Editing an antibody Fv against a DUF370 domain protein

This site on a DUF370 domain-containing protein from Chloroflexota poses a problem of mixed chemistry. A helical stretch offers arginines and exposed backbone groups, while the neighbouring strands carry hydrophobic side chains with acidic residues nearby. An antibody has to cover both surfaces while compensating the polar groups it takes out of water.

Target sequence: MDQLWLGYDGLTVRYADVAVILHYHPSLDARIIRAYGRVPTNVRTIVVTGEGVYLPSSWSIDHLRQRLRYWRGARA

Starting heavy (HC) and light (LC) variable domains: VH: QVQLVESGGGVVQPGRSLRLSCAASGFTFRNLQMHWVRQAPGKGLEWVAVIYAYSSSKSYIESVKGRFTISRDNSKNTLYLQMNSLRVEDTAVYYCALEGFTSKYSLMNWGQGTLVTVSS VL: DVVMTQSPLSLAVTLGQPASISCRSTQSLVDSDGDIELNWFQQRPGQSPRRLIYKGSKRDSGVPDRFSGSESGTDFTLKISRVEAEDVGLYYCMQNLKLPITFGQGTKVEIK

Co-folded model of the target and the binder:
């Protein structure tokens, strides 16, 4: 599967588009709102795309990093 | 360079439907949220709707909820506004506009507009 | 909803004289980055809106330096230092901090 589910209804991102994974911090709220329209409940992690889109995730940062590593390894 | 071209406007009777299109070029369409903004003749600007690139989220002004549907086709680089149950007060020039990744680019790029006239 | 109130709604100005347009919001427009989500637009007769100012005070590329924006709390001002004939048209403030995005009522600028 080429898409990573971020834990919110309908919110996926292509693995190839993921550039950076960050811990959530309230200072990022404006960026999340610009991309998603609101700050959803239980945000733990932010996925930043290569074009600079900040997407919220309810998954832990370690969980998302593990999924990204498996995807990259499976395509090597 | 960014280009946005609206089409599909016309004259329709109240209660009828119309679909507007906005053809986009000069940027990676699938990655950016898009807006519709309208302006009734001789009146001010009114935001209508937004569609986000990475979520199923859509938002509308209250007066069009349940009647208008914003959508996009990323394979055709096209934004749509399906307008059902049209009313005389929906008469306006409709613009599509680009939301950027930062406030520096937000609503910086607009199309030329397409006129929708709702009259009996 | 965030209400944006412009004044005046109509302004007749002598060529070469200054013009000032006020806009007030019902709440703070400062986002989590510390940026002010207030924009000014110009709409010349028969044309699409053109953004002049973003983040309260920053001019877009290609906008003449006779246009300036300033802010104090929830009060915002667009100034034209010396009005030219090409400045005739409608001017709108807009907030993009919260949905729904809202505009002021518009100010018509004319040459008298």
């Amino acid at each position: 599967m080429d898409q990573l589910w971020l834990g919110y209804d309908g919110l996926t991102v292509r693995y190839a588009d993921v550039a950076v994974i960050l811990h959530y911090h309230p200072s990022l709220d404006a960026r999340i709102i610009r991309a998603y329209g609101r700050v959803p409940t239980n945000v733990r992690t932010i996925v930043v795309t290569g074009e600079g889109v900040y997407l919220p995730s309810s998954w832990s940062i370690d969980h998302l990093r593990q999924r990204l590593r498996y995807w990259r390894g499976a395509r090597a | 360079q960014v280009q946005l071209v609206e089409s599909g406007g016309g004259v329709v009777q109240p209660g009828r439907s119309l679909r507007l299109s906005c053809a986009a070029s000069g940027f990676t369409f699938r990655n950016l949220q898009m807006h519709w903004v309208r302006q009734a003749p001789g009146k001010g600007l009114e935001w209508v709707a937004v569609i986000y690139a990475y979520s199923s989220s859509k938002s509308y002004i209250e007066s069009v909820k349940g009647r208008f549907t914003i959508s996009r086709d990323n394979s055709k680089n096209t934004l749509y506004l399906q307008m059902n149950s049209l009313r005389v007060e929906d008469t306006a020039v409709y613009y599509c506009a680009l939301e950027g990744f930062t406030s520096k680019y937000s609503l910086m790029n607009w199309g030329q507009g397409t006129l929708v006239t709702v009259s009996s | 909803d965030v209400v944006m109130t412009q004044s005046p709604l109509s302004l007749a100005v002598t060529l070469g004289q200054p013009a000032s347009i006020s806009c007030r919001s019902t709440q703070s427009l400062v986002d989590s980055d510390g940026d002010i989500e207030l924009n000014w637009f110009q709409q010349r007769p028969g044309q699409s809106p053109r953004r002049l100012i973003y983040k309260g005070s920053k001019r877009d590329s290609g906008v003449p330096d006779r246009f300036s924006g300033s802010e104090s709390g929830t009060d915002f001002t667009l100034k034209i230092s010396r009005v030219e004939a090409e400045d005739v048209g409608l001017y709108y403030c807009m907030q993009n901090l919260k949905l729904p995005i809202t505009f002021g009522q518009g100010t018509k600028v004319e040459i008298k």

Numbering is sequential along each chain, and residues without an HC or LC label belong to the target. Nothing here is measured; all structures and outcomes are predictions. Each design is built on the running best, initially the starting Fv, and compared with it.

The first edit is LC Ser32Asp, in CDR-L1, where the serine rests against Ser27 and hydrogen bonds to the backbone of Ser27, Asp29 and Ala30. The design ranks worse, and no reliable pose emerges. Aspartate is larger, charged and unable to donate a side-chain hydrogen bond, which probably suits this close backbone contact poorly.

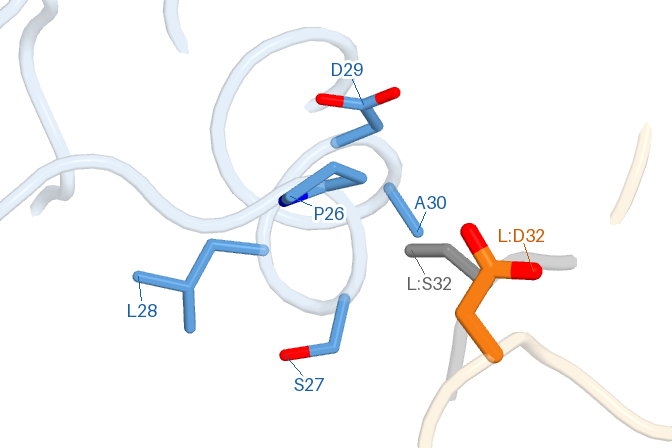
LC Ser32Asp beside target residues Pro26 to Ala30, with the old side chain gray, the new one orange and the target blue. Only one of the repeated predictions is pictured each time, with dashes for its possible hydrogen bonds; the text goes by what most predictions agree on, which may be fewer bonds.

LC Ser32Ala removes the same hydroxyl, while HC Glu99Asp shortens a CDR-H3 residue that lies against Arg34 and forms a salt bridge with it. The pair is inferior by the score. The complex cannot be placed with confidence, and either lost hydrogen bonding or shorter reach could be responsible.

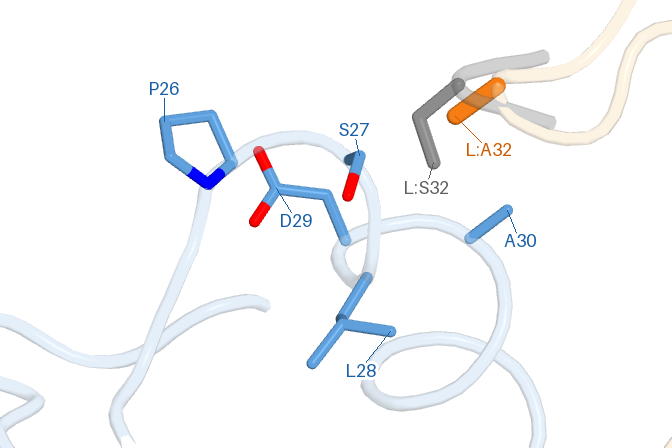
LC Ser32Ala with target residues Pro26 to Ala30.

HC Asn31Trp replaces a CDR-H1 hydrogen-bond partner of Glu51, and HC Tyr52Gly removes a CDR-H2 ring lying across Ala35, Tyr36 and Gly37. This design ranks worse and has no dependable pose. Lost ring packing is a plausible cause, as is the bulk of tryptophan.

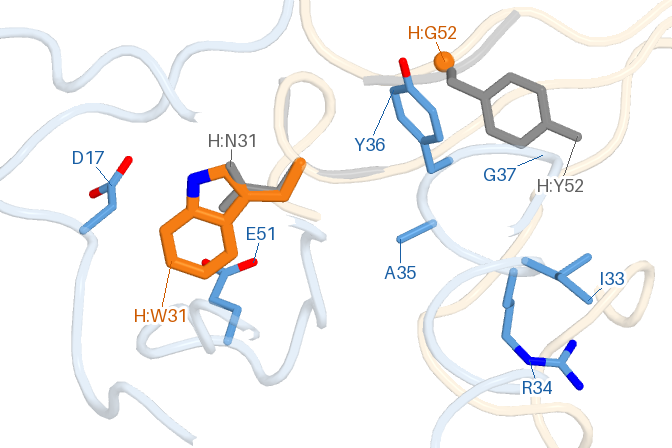
HC Tyr52Gly and HC Asn31Trp laid onto the earlier design's pose, near target Ile33 to Gly37 and Glu51.

HC Asn31Ile, made alone, exchanges the amide bonded to Glu51 for a branched hydrocarbon. It ranks better and becomes the running best. Isoleucine touches both Glu51 and Val53, suggesting that nonpolar contact here repays the lost hydrogen bond. Changes elsewhere may contribute: HC Arg30 gains a salt bridge to Asp17 and HC Ser55 bonds to the Tyr36 backbone, though HC Tyr54 leaves Val13.

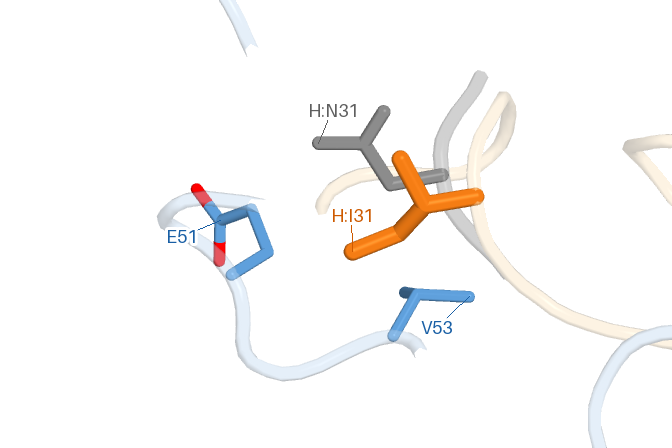
HC Asn31Ile with target Glu51 and Val53.

In CDR-H2, HC Ser55Gln alters that new partner of the Tyr36 backbone, and HC Ser57Thr alters a residue that only grazes Tyr36 and Arg38. The result is inferior by the score. Glutamine still contacts and hydrogen bonds to Tyr36, but no longer to its backbone, while threonine stays peripheral. The longer side chain may fit this short gap less well, although the edits are not separated.

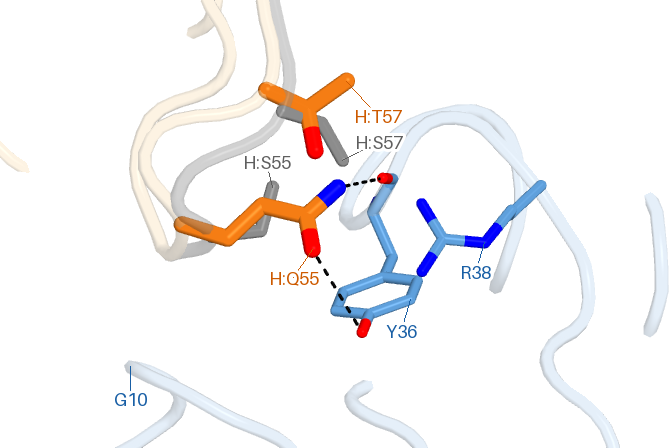
HC Ser55Gln and HC Ser57Thr with target Gly10, Tyr36 and Arg38.

HC Ser57Asn revisits the peripheral serine, together with LC Asp33Glu, whose aspartate sits against Arg31 in a salt bridge. The design is superior by the score, and both edits are carried forward. Asparagine now bonds to the Tyr36 backbone as HC Ser55 gives up that role, and glutamate keeps the Arg31 contacts. Extra reach at either position may allow more comfortable geometry.

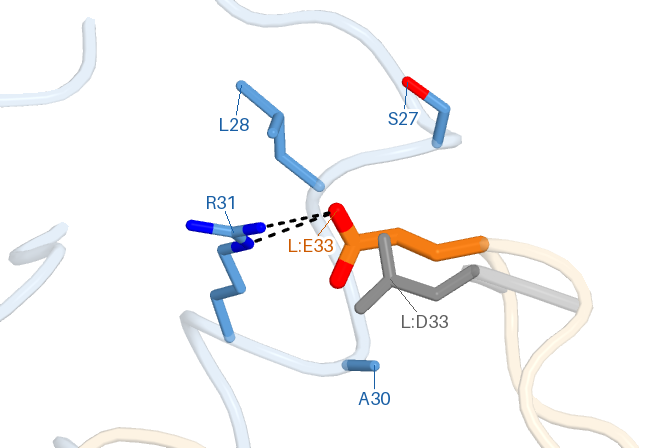
LC Asp33Glu with target Ser27, Leu28, Ala30 and Arg31.

HC Tyr54Phe and HC Phe101His change rings facing the strands. The tyrosine covers Val53 and Leu55, and the phenylalanine covers Glu51, Gly52 and Val53. Together the edits rank worse. HC Phe54 keeps the tyrosine's partners and HC Asn57 gains a bond to Arg38, but HC His101 retains only Val53. Either the missing hydroxyl or the reduced packing could be the cost.

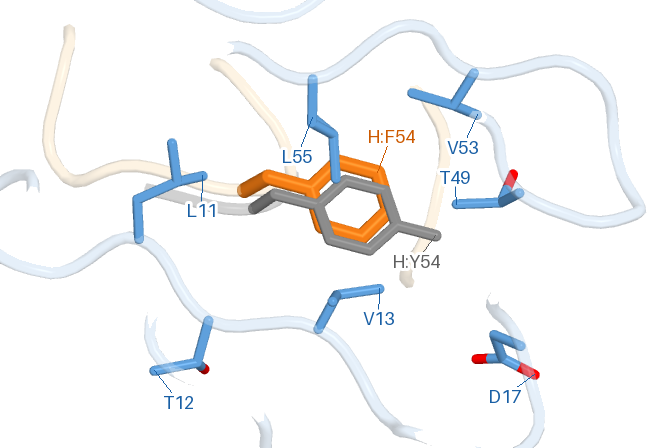
HC Tyr54Phe among target residues including Leu11, Val13, Val53 and Leu55.

HC Glu99Asp again shortens the acid paired with Arg34, this time alongside HC Gly100Glu, at a glycine that brushes the same arginine. The ranking is essentially unchanged, so the running best stays. Neither new acid holds a steady target contact, which suggests that the HC Glu99 salt bridge is dispensable.

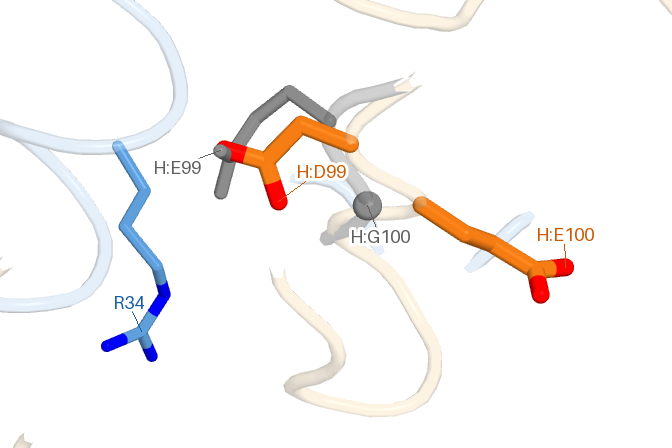
HC Glu99Asp and HC Gly100Glu with target Arg34.

HC Ala53Pro in CDR-H2 and LC Leu99Val in CDR-L3 both replace residues with no persistent target contact. This combination ranks better and is the new running best. Proline lightly touches Arg34 and Ala35, valine stays out of contact, and HC Ile31 renews its packing against Val53. These contacts explain little; proline may stiffen its loop in a useful shape, but that is conjecture.

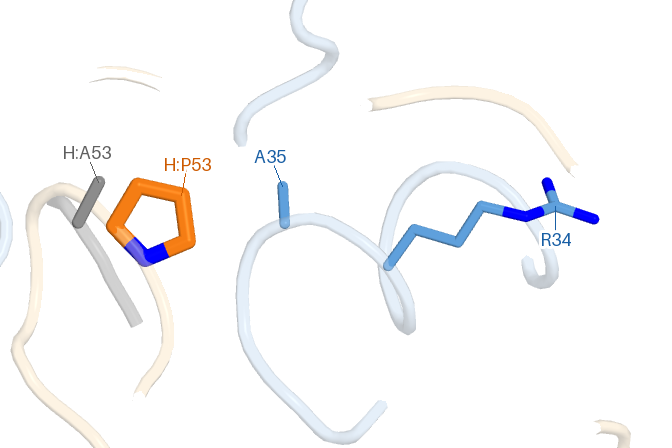
HC Ala53Pro with target Arg34 and Ala35.

HC Tyr52Phe takes the hydroxyl from the ring now spanning Arg34 to Gly37, and HC Pro53Asp replaces the lightly touching proline beside it. The design ranks far worse. Phenylalanine loses Ala35, and aspartate finds no steady partner. HC Leu32 and HC Tyr54 gain packing, but HC Arg30 loses Asp17 and HC Ile31 loses Glu51. The heavy-chain loops seem to settle differently, through either edit or both.

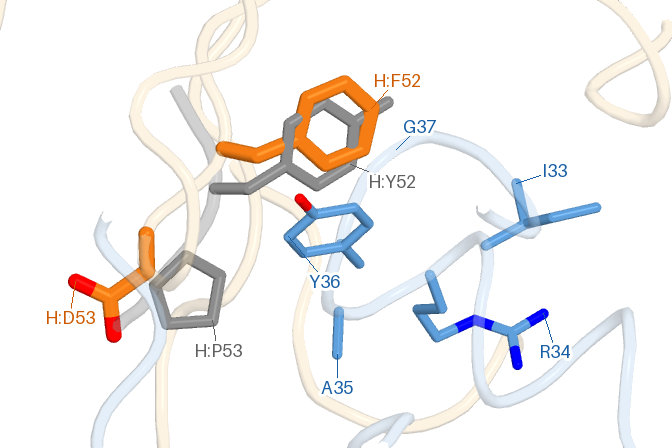
HC Tyr52Phe and HC Pro53Asp with target Ile33 to Gly37.

HC Tyr54Phe now comes alone, at the ring over Val53 and Leu55. By the score it is inferior. Phenylalanine keeps those contacts, adds Leu11 and Ala35, and forms a backbone-to-backbone hydrogen bond with Ala35, yet HC Tyr52 loses Arg34 and Ala35. The hydroxyl may help seat the loop in a way that serves the neighbouring ring.

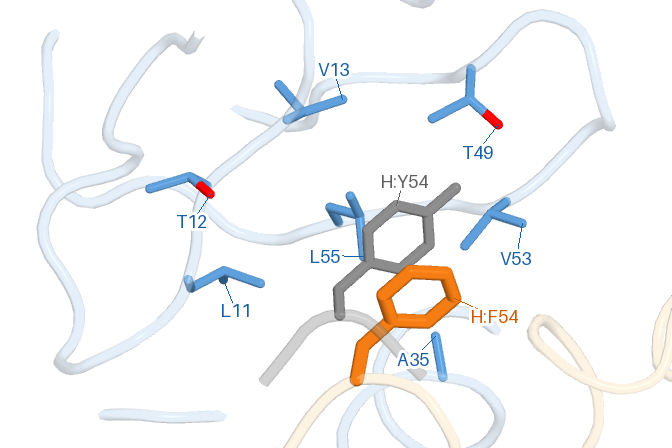
HC Tyr54Phe with target residues including Leu11, Ala35, Val53 and Leu55.

LC Asp31Glu and LC Glu37His change CDR-L1 acids that both form salt bridges with Arg34, the aspartate also touching Ala30. The pair ranks worse. LC Glu31 keeps only Ala30, histidine has no stable contact, and the HC Arg30 bridge to Asp17 also goes. Leaving Arg34 without these countercharges is the likeliest explanation.

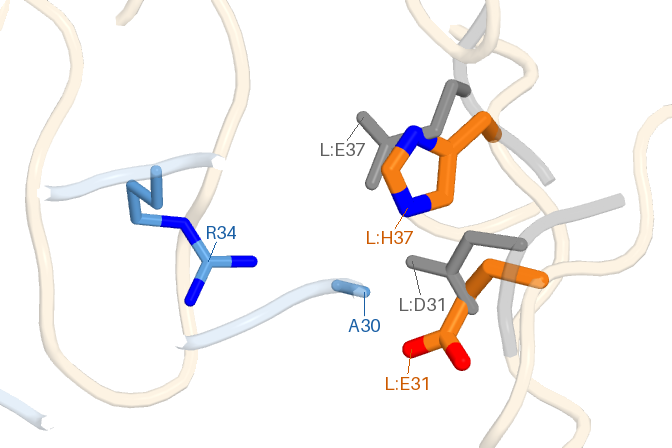
LC Asp31Glu and LC Glu37His with target Ala30 and Arg34.

LC Ser32His puts a ring where serine bonds to the backbone of Ser27, Asp29 and Ala30. This single edit is far inferior by the score. Histidine merely leans on Asp29, with those hydrogen bonds gone, and HC Tyr52 again loses Arg34 and Ala35. Taken with the aspartate and alanine designs, this suggests a need for both small size and a hydroxyl.

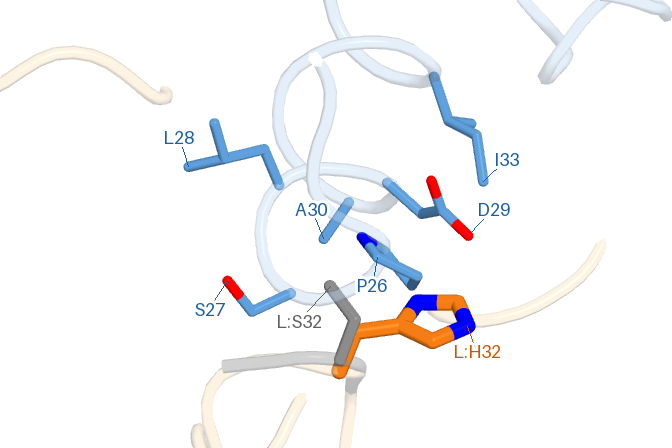
LC Ser32His with target Pro26 to Ala30 and Ile33.

HC Glu99Asn neutralizes an acid that by now has no steady target contact, and HC Phe101His replaces the ring over Glu51, Gly52 and Val53. The design ranks better, and both edits are kept. The new side chains make only glancing contacts, but Arg34 gains hydrogen bonds from the HC Thr102 backbone and from HC Ser106. CDR-H3 probably rearranges around the arginine. Histidine also appeared in an inferior design, and neither edit can be credited alone.

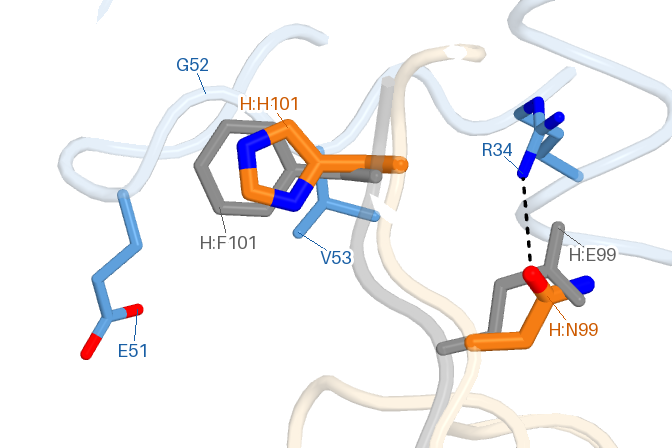
HC Phe101His and HC Glu99Asn with target Arg34, Glu51, Gly52 and Val53.

HC Tyr52Glu substitutes an acid for the ring lying along Arg34 to Gly37. It ranks far worse, leaving no trustworthy pose. Even with an arginine nearby, a flexible carboxylate presumably cannot replace broad aromatic packing and is costly to take out of water.

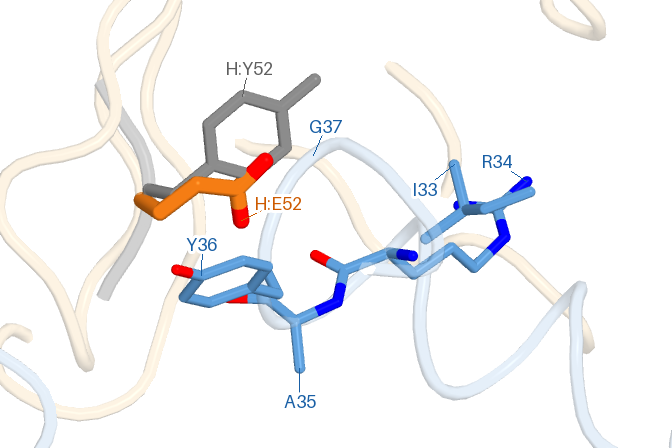
HC Tyr52Glu laid onto the earlier design's pose, with target Ile33 to Gly37.

HC Ile31Leu reshapes the side chain against Glu51 and Val53, while HC Asn57Ile removes the amide bonded to the Tyr36 backbone. The result ranks worse. Leucine keeps only Glu51, and isoleucine trades the hydrogen bond for contact with Gly37 and Arg38. HC Arg30 also loses a salt bridge to Glu51. The added packing apparently fails to repay these losses.

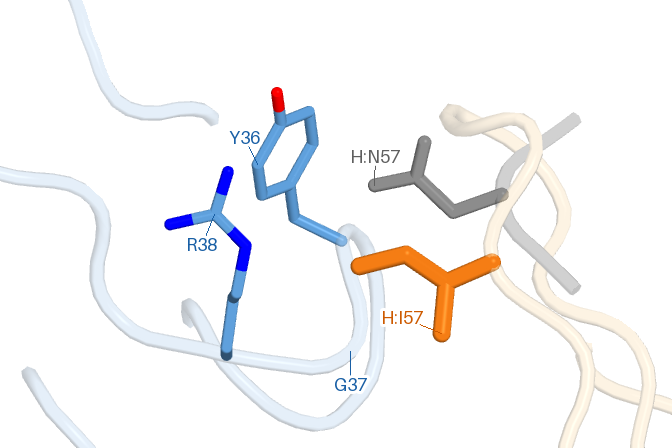
HC Asn57Ile with target Tyr36, Gly37 and Arg38.

The overall best design carries HC Asn31Ile, HC Ala53Pro, HC Ser57Asn, HC Glu99Asn and HC Phe101His, with LC Asp33Glu and LC Leu99Val. It ranks far better than the start, and its interface is predicted with confidence.

Final sequences: VH: QVQLVESGGGVVQPGRSLRLSCAASGFTFRILQMHWVRQAPGKGLEWVAVIYPYSSNKSYIESVKGRFTISRDNSKNTLYLQMNSLRVEDTAVYYCALNGHTSKYSLMNWGQGTLVTVSS VL: DVVMTQSPLSLAVTLGQPASISCRSTQSLVDSEGDIELNWFQQRPGQSPRRLIYKGSKRDSGVPDRFSGSESGTDFTLKISRVEAEDVGLYYCMQNLKVPITFGQGTKVEIK

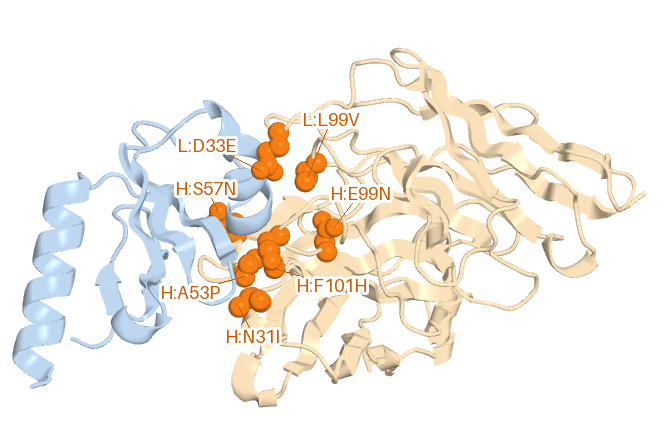
The whole final complex, with the target pale blue, the binder pale orange and side chains that differ from the start as orange spheres.

The predictions favor a binder that surrounds Arg34 with polar partners: an acid at LC Glu37, hydrogen bonds from HC Ser106 and the backbones of HC Gly100 and HC Thr102, and HC Gln33 bonding to the arginine's backbone. Along the same helical stretch, they favor an acid at LC position 33 for Arg31, the small hydroxyl of LC Ser32, the ring of HC Tyr52 and a compact partner for the Tyr36 backbone, such as HC Asn57. Toward the strands, they favor HC Ile31 and HC Tyr54 over Val53, with HC Arg30 pairing with Asp17 and Glu51. HC Pro53, HC Asn99, HC His101 and LC Val99 are supported only as members of paired edits and may act indirectly.

The predictions disfavor bulk or charge at LC position 32, loss of the HC Tyr52 ring or the HC Tyr54 hydroxyl, and changing both light-chain acids near Arg34 together. Extra hydrophobic contact is not by itself expected to strengthen binding, especially where it displaces contacts already made along the helix.